The target is a YokE-like PH domain-containing protein from Flavobacteriaceae, and the sequence used here may be just one domain of it.

Target sequence: MTIQEFLDKQTRECRILFQTLNKLILDYDKLVTVEVGSIMSVKEAFVYKQDDVFKYGLTATKNYFSYHSMVMYAFPEVLDTFKRQSKGIVFQKGCFNFNTLESINISSFRLFLEASSQRDFSPVIKHYKQKKK

Starting binder, a 69-residue minibinder: MNLDGLAFLQSAEEKEDLGEKFAEFEDAPPEEKEKKLREIAEEAEKVYKNSKLAMSVDEYFEILKDYFL

Modelled complex:
């Protein structure tokens, strides 16, 4: 399934959310590609990969939207400001859940994406590729 | 940083093999969440048995609790 095919299936609100957050993610991380694929329980999601290794995810379920980041799990300090300034977001160590795009404070989310992009993910990728062999 | 734990989580994010168990976890009430994570850990032990990601059930369970709880 292509990105456009996925977006065409979504409600207007969901489409805008995915497009907005996708643009922000790609603006800050030039090393990833995005595709539609499965993430855990979700069959059709935005999957972000660096060197063919999972890095971020953006999902929608019937209950909420979720952002997944291996970077925030590995380097939890990247979340500090965004977590403190967020309202209506449920944080776990490797993902956070929200109901609408308006829940995302764009200014602090940009800082979070900037901090995330400055972390060196290469050792994580190298280790994962070794484990897959 | 626990690189083996990260590798397991990256594989679990990509693989559909655990998807049904993750769906059960997401739908579970808060008091059942930890039990559902243990069920995921038990399934992961079967899924990754003969791979370089093989771990004990307890090791998977601790990684999942750290990630989600």
């Amino acid at each position: 399934m292509t990105i456009q095919e996925f977006l065409d299936k979504q409600t207007r609100e969901c489409r805008i959310l995915f497009q907005t957050l996708n643009k922000l993610i790609l603006d800050y991380d030039k090393l990833v590609t995005v595709e539609v694929g499965s993430i855990m329980s979700v069959k059709e999601a935005f999957v972000y990969k660096q060197d063919d290794v999972f890095k971020y995810g953006l999902t929608a379920t019937k209950n909420y939207f979720s952002y997944h980041s291996m970077v925030m799990y590995a380097f939890p300090e990247v979340l500090d400001t965004f977590k403190r300034q967020s309202k209506g977001i449920v944080f776990q160590k490797g993902c956070f859940n929200f109901n609408t795009l308006e829940s995302i404070n764009i200014s602090s989310f940009r800082l979070f994406l900037e901090a995330s992009s400055q972390r060196d993910f290469s050792p994580v990728i190298k280790h994962y590729k070794q484990k897959k062999k | 940083m626990n690189l083996d734990g990260l590798a397991f989580l990256q594989s679990a994010e990509e693989k559909e093999d655990l998807g049904e168990k993750f769906a059960e976890f997401e739908d579970a009430p808060p008091e059942e969440k930890e039990k559902k994570l243990r069920e995921i850990a038990e399934e992961a032990e079967k899924v990754y048995k003969n791979s370089k990601l093989a771990m004990s059930v307890d090791e998977y369970f601790e990684i999942l609790k750290d990630y989600f709880l």

The site on the target spanned a loop from Ser38 to Lys43, strands carrying Lys49, Phe54 and His68, a helical patch from Met70 to Ala74, and a late helix bearing Val124, His127, Tyr128 and Lys131. The binder laid its first helix across this surface, with its second helix beside the loop and its C-terminal end near the target's Gln92 to Gly94. Every structure and outcome here is a model prediction rather than an experimental result.

## Mutant 1: F22L

In terms of predicted binding, F22L made the binder inferior to the running best, at this point the starting design. Phe22, in the binder's second helix, had rested against the target's Met40 and Ser41, whereas leucine reached only Met40. The smaller side chain probably covered the loop less well, and the mutation was dropped.

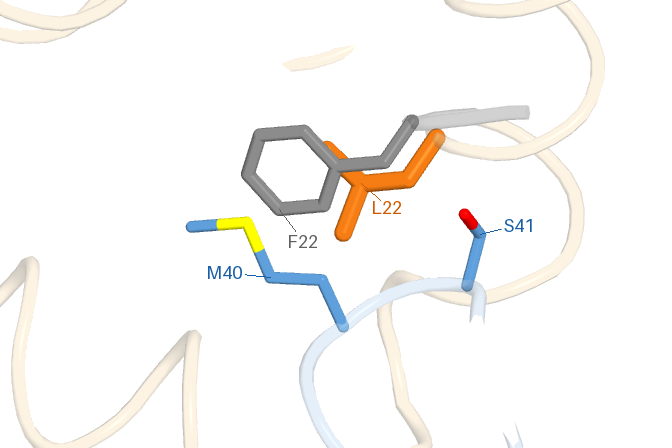
F22L beside the target's Met40 and Ser41, with the old side chain in gray, the new one in orange and target residues in blue. Only one of the repeated predictions is pictured each time, with dashes for its possible hydrogen bonds; the discussion ignores those that don't recur across predictions.

## Mutant 2: G5A

Relative to the running best, G5A strengthened the predicted association and was carried forward. Gly5, in the binder's first helix, had no lasting contact with the target, and alanine only grazed the target's Tyr73. So light a touch explains little. Alanine favors helices much more than glycine does, so it may have steadied this one.

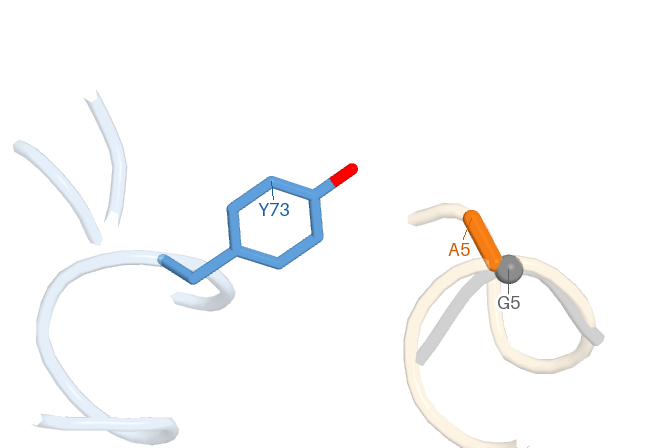
G5A near the target's Tyr73.

## Mutant 3: A7L

A7L made the modelled interaction much weaker than in the running best and was discarded. Ala7, in the binder's first helix, had sat lightly against the target's His127, Tyr128 and Lys131. Leucine pressed on them more fully, but the binder's Ser11 lost Tyr128 and its Leu53 lost Lys131. The extra bulk may have wedged the helices apart.

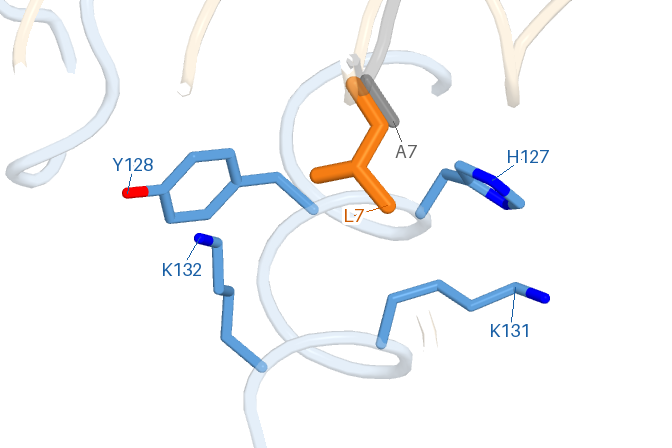
A7L with the target's His127, Tyr128 and Lys131.

## Mutant 4: L53K

L53K was predicted to bind less well than the running best and was not kept. Leu53, in a binder loop, had leaned on the target's Lys131, which the new lysine hardly reached. Putting one positive charge beside another plausibly spoiled that contact.

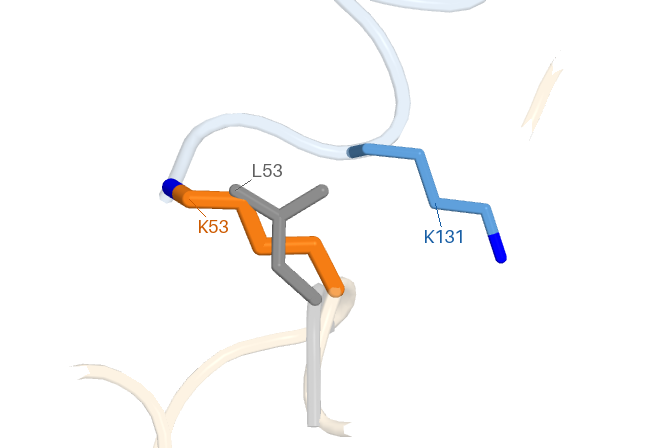
L53K beside the target's Lys131.

## Mutant 5: E16P

E16P left the computed association essentially unchanged, so the running best stood. Glu16, early in the binder's second helix, had hydrogen-bonded to the target's Ser38, while proline merely brushed it. The bond seemed dispensable, though the binder's Glu14 also traded a hydrogen bond with Tyr128 for a salt bridge with Lys49, which may have compensated.

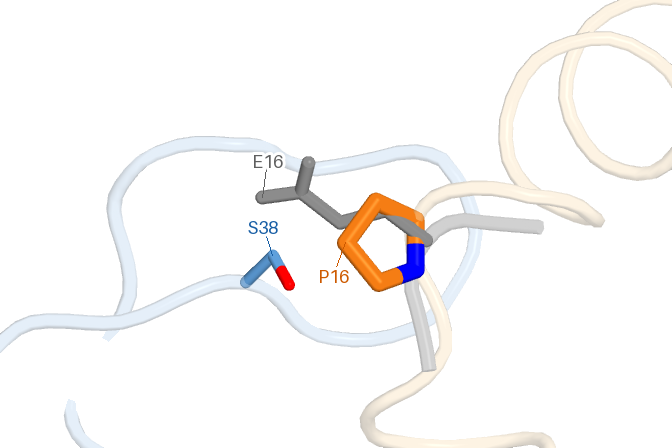
E16P near the target's Ser38.

## Mutant 6: A7P/E14F

A7P/E14F made the predicted interaction far weaker and was set aside. The mutant could not be placed reliably on the target, so its contacts are unknown. Proline could have disrupted the binder's first helix, while phenylalanine could not reproduce Glu14's hydrogen bonds to the target's Tyr128 and Phe54 backbone. Either mutation, or both, could be responsible.

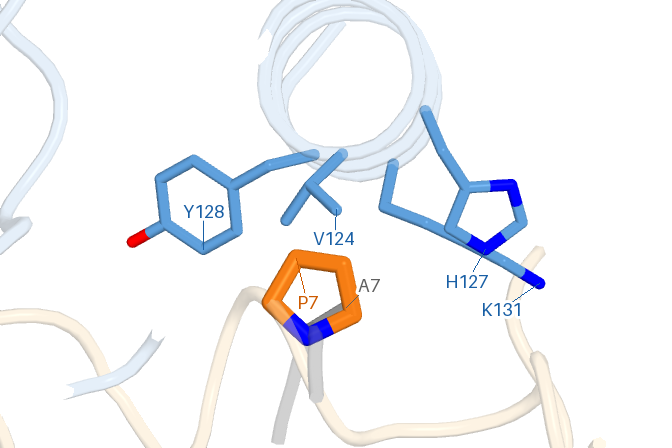
A7P laid onto the earlier design's pose, with the target's Val124, His127, Tyr128 and Lys131.

## Mutant 7: G19R

For predicted binding, G19R was superior to the running best and replaced it. Gly19, in the binder's second helix, had scarcely reached the target's Met40 and Ser41. Arginine lay against both, extended to Lys43 and hydrogen-bonded to Ser38. Filling this gap apparently outweighed the like charge of Lys43, and removing a helical glycine may have helped. The binder's Glu14 again switched from Tyr128 to Lys49.

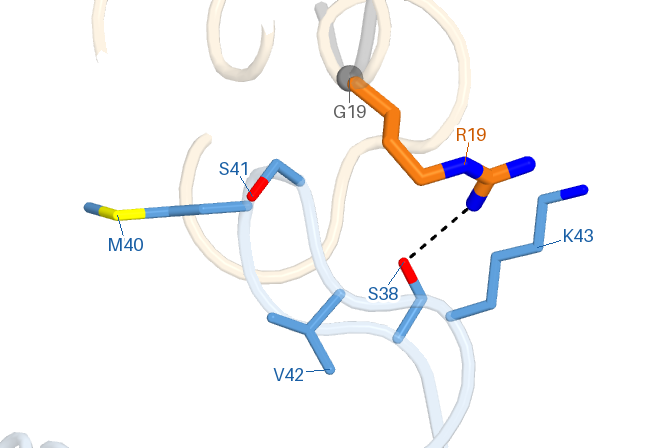
G19R with the target's Ser38, Met40, Ser41 and Lys43.

## Mutant 8: Q10I

Q10I did not appreciably alter the modelled association and was not adopted. Gln10, in the binder's first helix, had hydrogen-bonded to the backbone of the target's Phe54 while touching Met70 and Tyr128. Isoleucine gave up the bond, kept the packing and added Val53, seemingly an even trade.

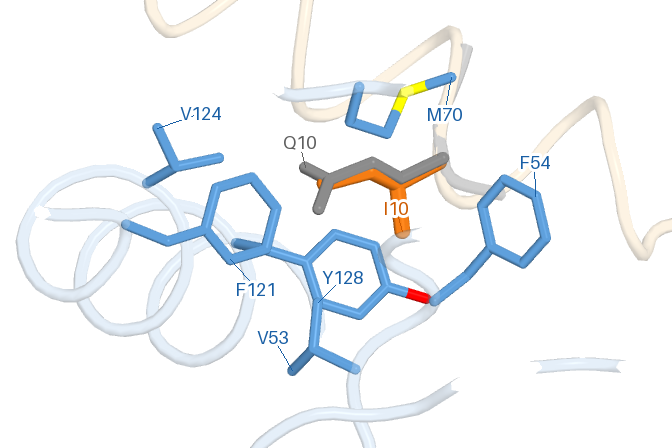
Q10I among the target's Val53, Phe54, Met70 and Tyr128.

## Mutant 9: E14R

Relative to the running best, E14R made the computed interaction much weaker and was discarded. Glu14, at the end of the binder's first helix, had lain against the target's Phe54 and formed a salt bridge with Lys49. With arginine, no trustworthy binding arrangement emerged. Reversing the charge likely turned attraction into repulsion, and the added bulk may also have mattered.

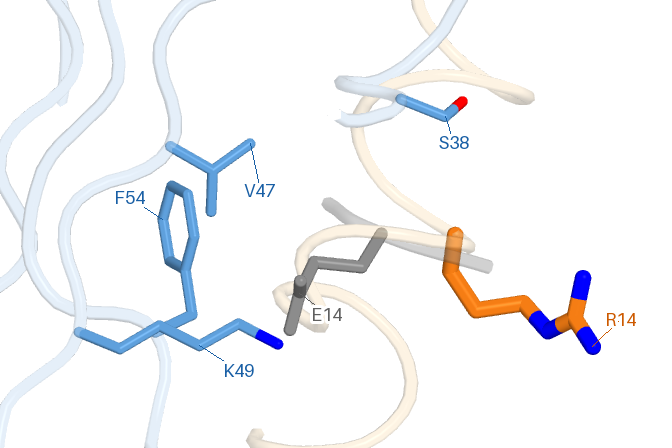
E14R laid onto the earlier design's pose, with the target's Lys49 and Phe54.

## Mutant 10: M1I/L53Q

M1I/L53Q was predicted to bind on par with the running best, which stayed in place. At the binder's N-terminus, isoleucine kept methionine's contact with the target's Phe75 and added Ala74. Glutamine at binder position 53 still rested on Lys131, as lysine had barely done, consistent with charge having been the earlier problem.

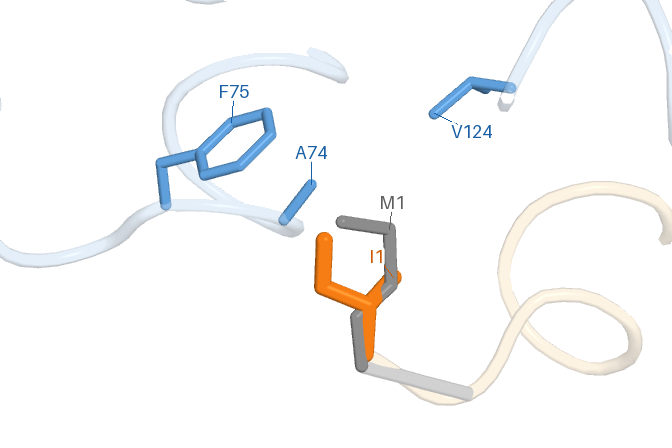
M1I with the target's Ala74, Phe75 and Val124.

## Mutant 11: Q10N/E26T

Q10N/E26T weakened the predicted association, and neither mutation was kept. Asparagine preserved the hydrogen bond to the target's Phe54 backbone and touched Val53, but lost Met70, as did the binder's Glu13. In the second helix, threonine gave up Glu26's hydrogen bond to the target's Ser41. Both side chains were shorter, and the cost cannot be assigned to either alone.

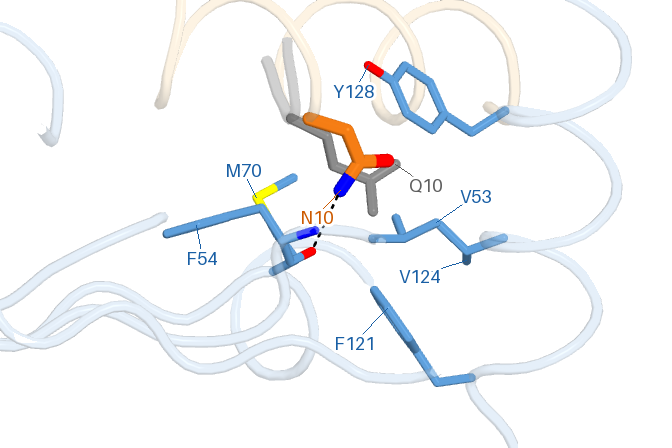
Q10N among the target's Val53, Phe54, Met70 and Tyr128.

## Mutant 12: E13M/E14Q

E13M/E14Q made the modelled interaction stronger and became the running best. Methionine at binder position 13 kept the backbone hydrogen bond to the target's Met40 and the packing on Met40, Phe54 and His68, but lost glutamate's hydrogen bond to His68 and its contact with Met70. Gln14 stayed on Phe54 and exchanged the Lys49 salt bridge for a hydrogen bond to the Ser38 backbone.

Burying a charge among largely nonpolar groups is costly, so methionine may have suited position 13 better, though this mutant could not separate the two mutations.

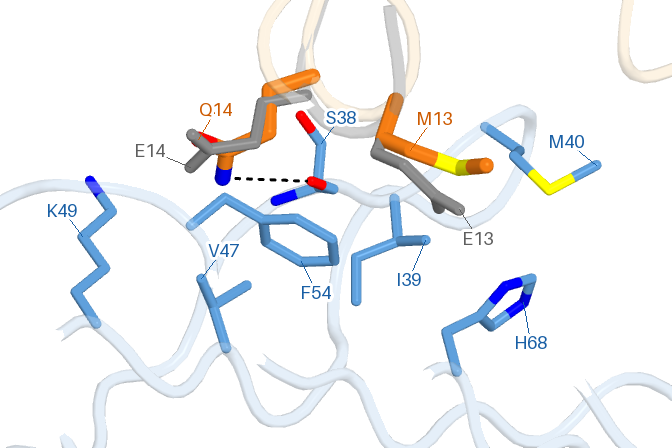
E13M/E14Q with the target's Ser38, Met40, Lys49, Phe54 and His68.

## Mutant 13: Q10L/F22L

In predicted binding, Q10L/F22L was inferior to the running best and was dropped. Leu10 added the target's Val53 but lost the hydrogen bond to Phe54, and the binder's Leu6 slipped off Met70. Leu22 touched Met40 just as phenylalanine had. F22L had already fared worse alone, so Leu10 need not have been the cause.

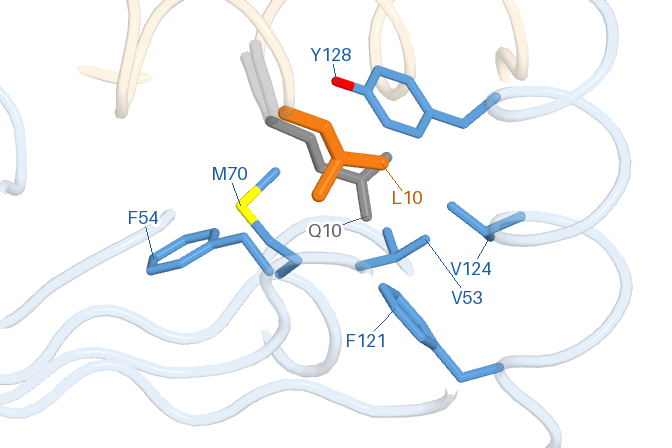
Q10L among the target's Val53, Phe54, Met70 and Tyr128.

## Mutant 14: Q14E/Y48F

Q14E/Y48F left the computed association about where it was and was not adopted. Glu14 regained the salt bridge to the target's Lys49 while giving up glutamine's contacts with Ser38 and Phe54. Position 48, in the binder's third helix, stayed clear of the target with either ring. This suggests that Met13 supplied most of the earlier predicted gain.

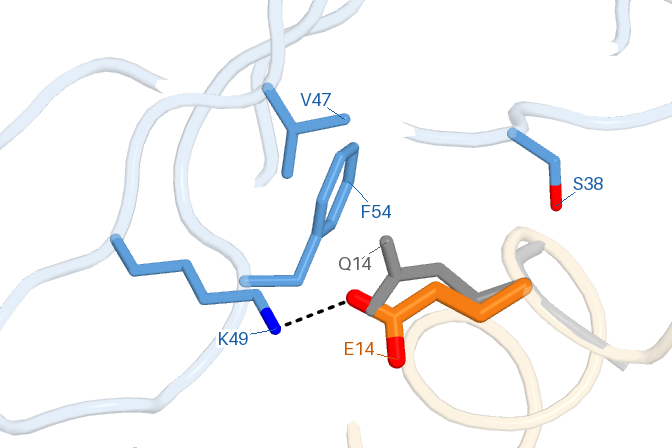
Q14E with the target's Ser38, Lys49 and Phe54.

## Mutant 15: Q10S/R19M

Q10S/R19M made the predicted interaction neither stronger nor weaker, so the running best stood. Ser10 kept the hydrogen bond to the target's Phe54 backbone and the contact with Tyr128, but no longer packed against Phe54 or Met70. Met19 covered Ser41 and Lys43 as arginine had, without the like charge. Reach may matter more than charge at position 19, although the two mutations could have offset each other.

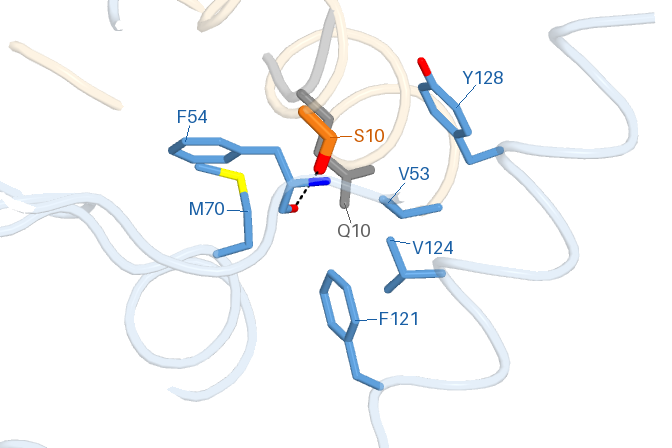
Q10S among the target's Phe54, Met70 and Tyr128.

## Mutant 16: F22E/F25R

F22E/F25R was expected to bind far less well than the running best and was discarded. Both phenylalanines, in the binder's second helix, had packed around the target's Met40. Neither charged replacement held any contact, the binder shifted, and its first helix lost interactions too. The aromatic pair probably anchored the binder on Met40 and may also have supported its fold.

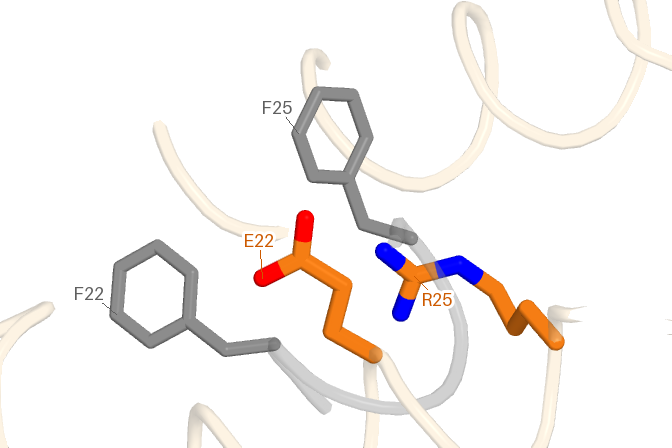
F22E/F25R with the old binder laid onto the new pose, where no target residue is close enough to be drawn.

## Mutant 17: M1Y

M1Y did not noticeably change the modelled association and was not kept. Tyrosine spread from methionine's contact with the target's Phe75 onto Ala74 and Val124. Extra contact at a chain end, which is often mobile, apparently counted for little.

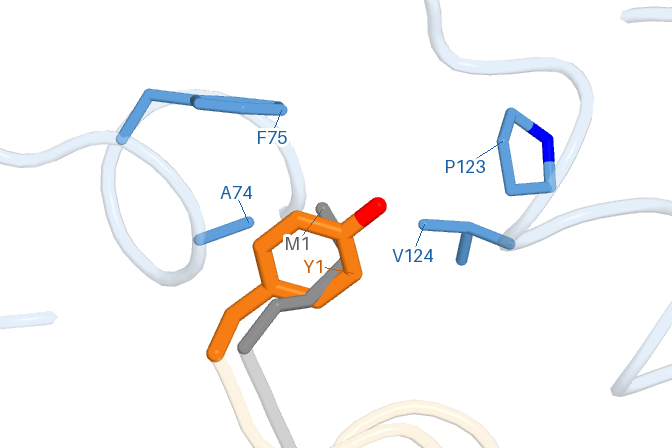
M1Y with the target's Ala74, Phe75 and Val124.

## Mutant 18: L9I

L9I made the predicted interaction no stronger or weaker, leaving the running best unchanged. Leu9, in the binder's first helix, had rested on the target's Tyr73, while isoleucine touched Met70 instead and the binder's Gln14 lost its bond to Ser38. One nonpolar contact seemed to stand in for another.

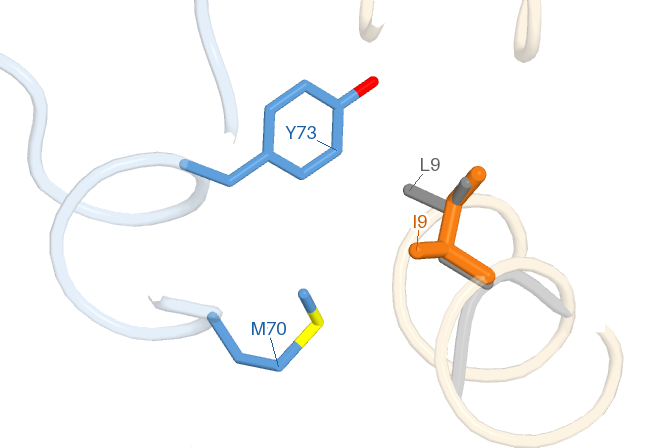
L9I with the target's Met70 and Tyr73.

## What the predictions favor

The best design overall was mutant 12, carrying G5A/E13M/E14Q/G19R. It was predicted to bind far better than the starting design, and its interface was modelled with confidence.

Final binder: MNLDALAFLQSAMQKEDLREKFAEFEDAPPEEKEKKLREIAEEAEKVYKNSKLAMSVDEYFEILKDYFL

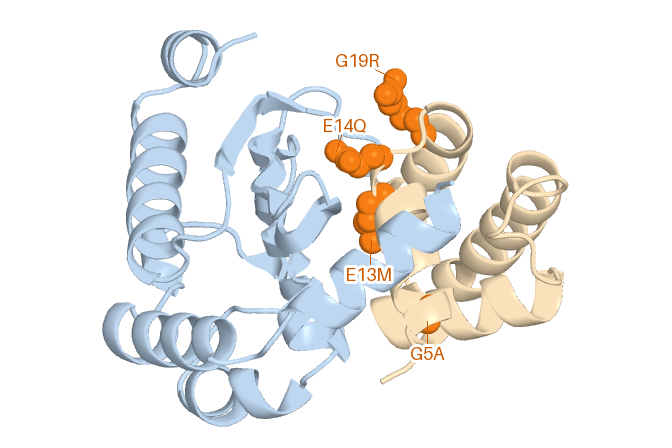
The final complex, with the target in pale blue, the binder in pale orange and side chains that differ from the start as orange spheres.

The predictions favor a nonpolar surround for the target's Met40, supplied by the binder's Met13, Phe22 and Phe25. Binder position 19 seems to want a long side chain reaching the target's Ser41 and Lys43. Along the first helix, the models favor alanine over glycine at 5, a small residue at 7 facing the target's Tyr128, and glutamine or glutamate at 14 near Lys49. Positions 1, 9, 10 and 16 accepted some substitutions without a predicted gain.

The binder's Leu3, Asp4 and Leu6 held the target's helices, and its Asp66, Tyr67 and Phe68 met the stretch from Gln92 to Cys95. These were never mutated, so their importance is inferred from contacts alone.

The predictions argue against bulk at binder position 7, a smaller side chain at 22, charges in place of the phenylalanine pair, and positive residues at 14 or 53, where they would face the target's lysines.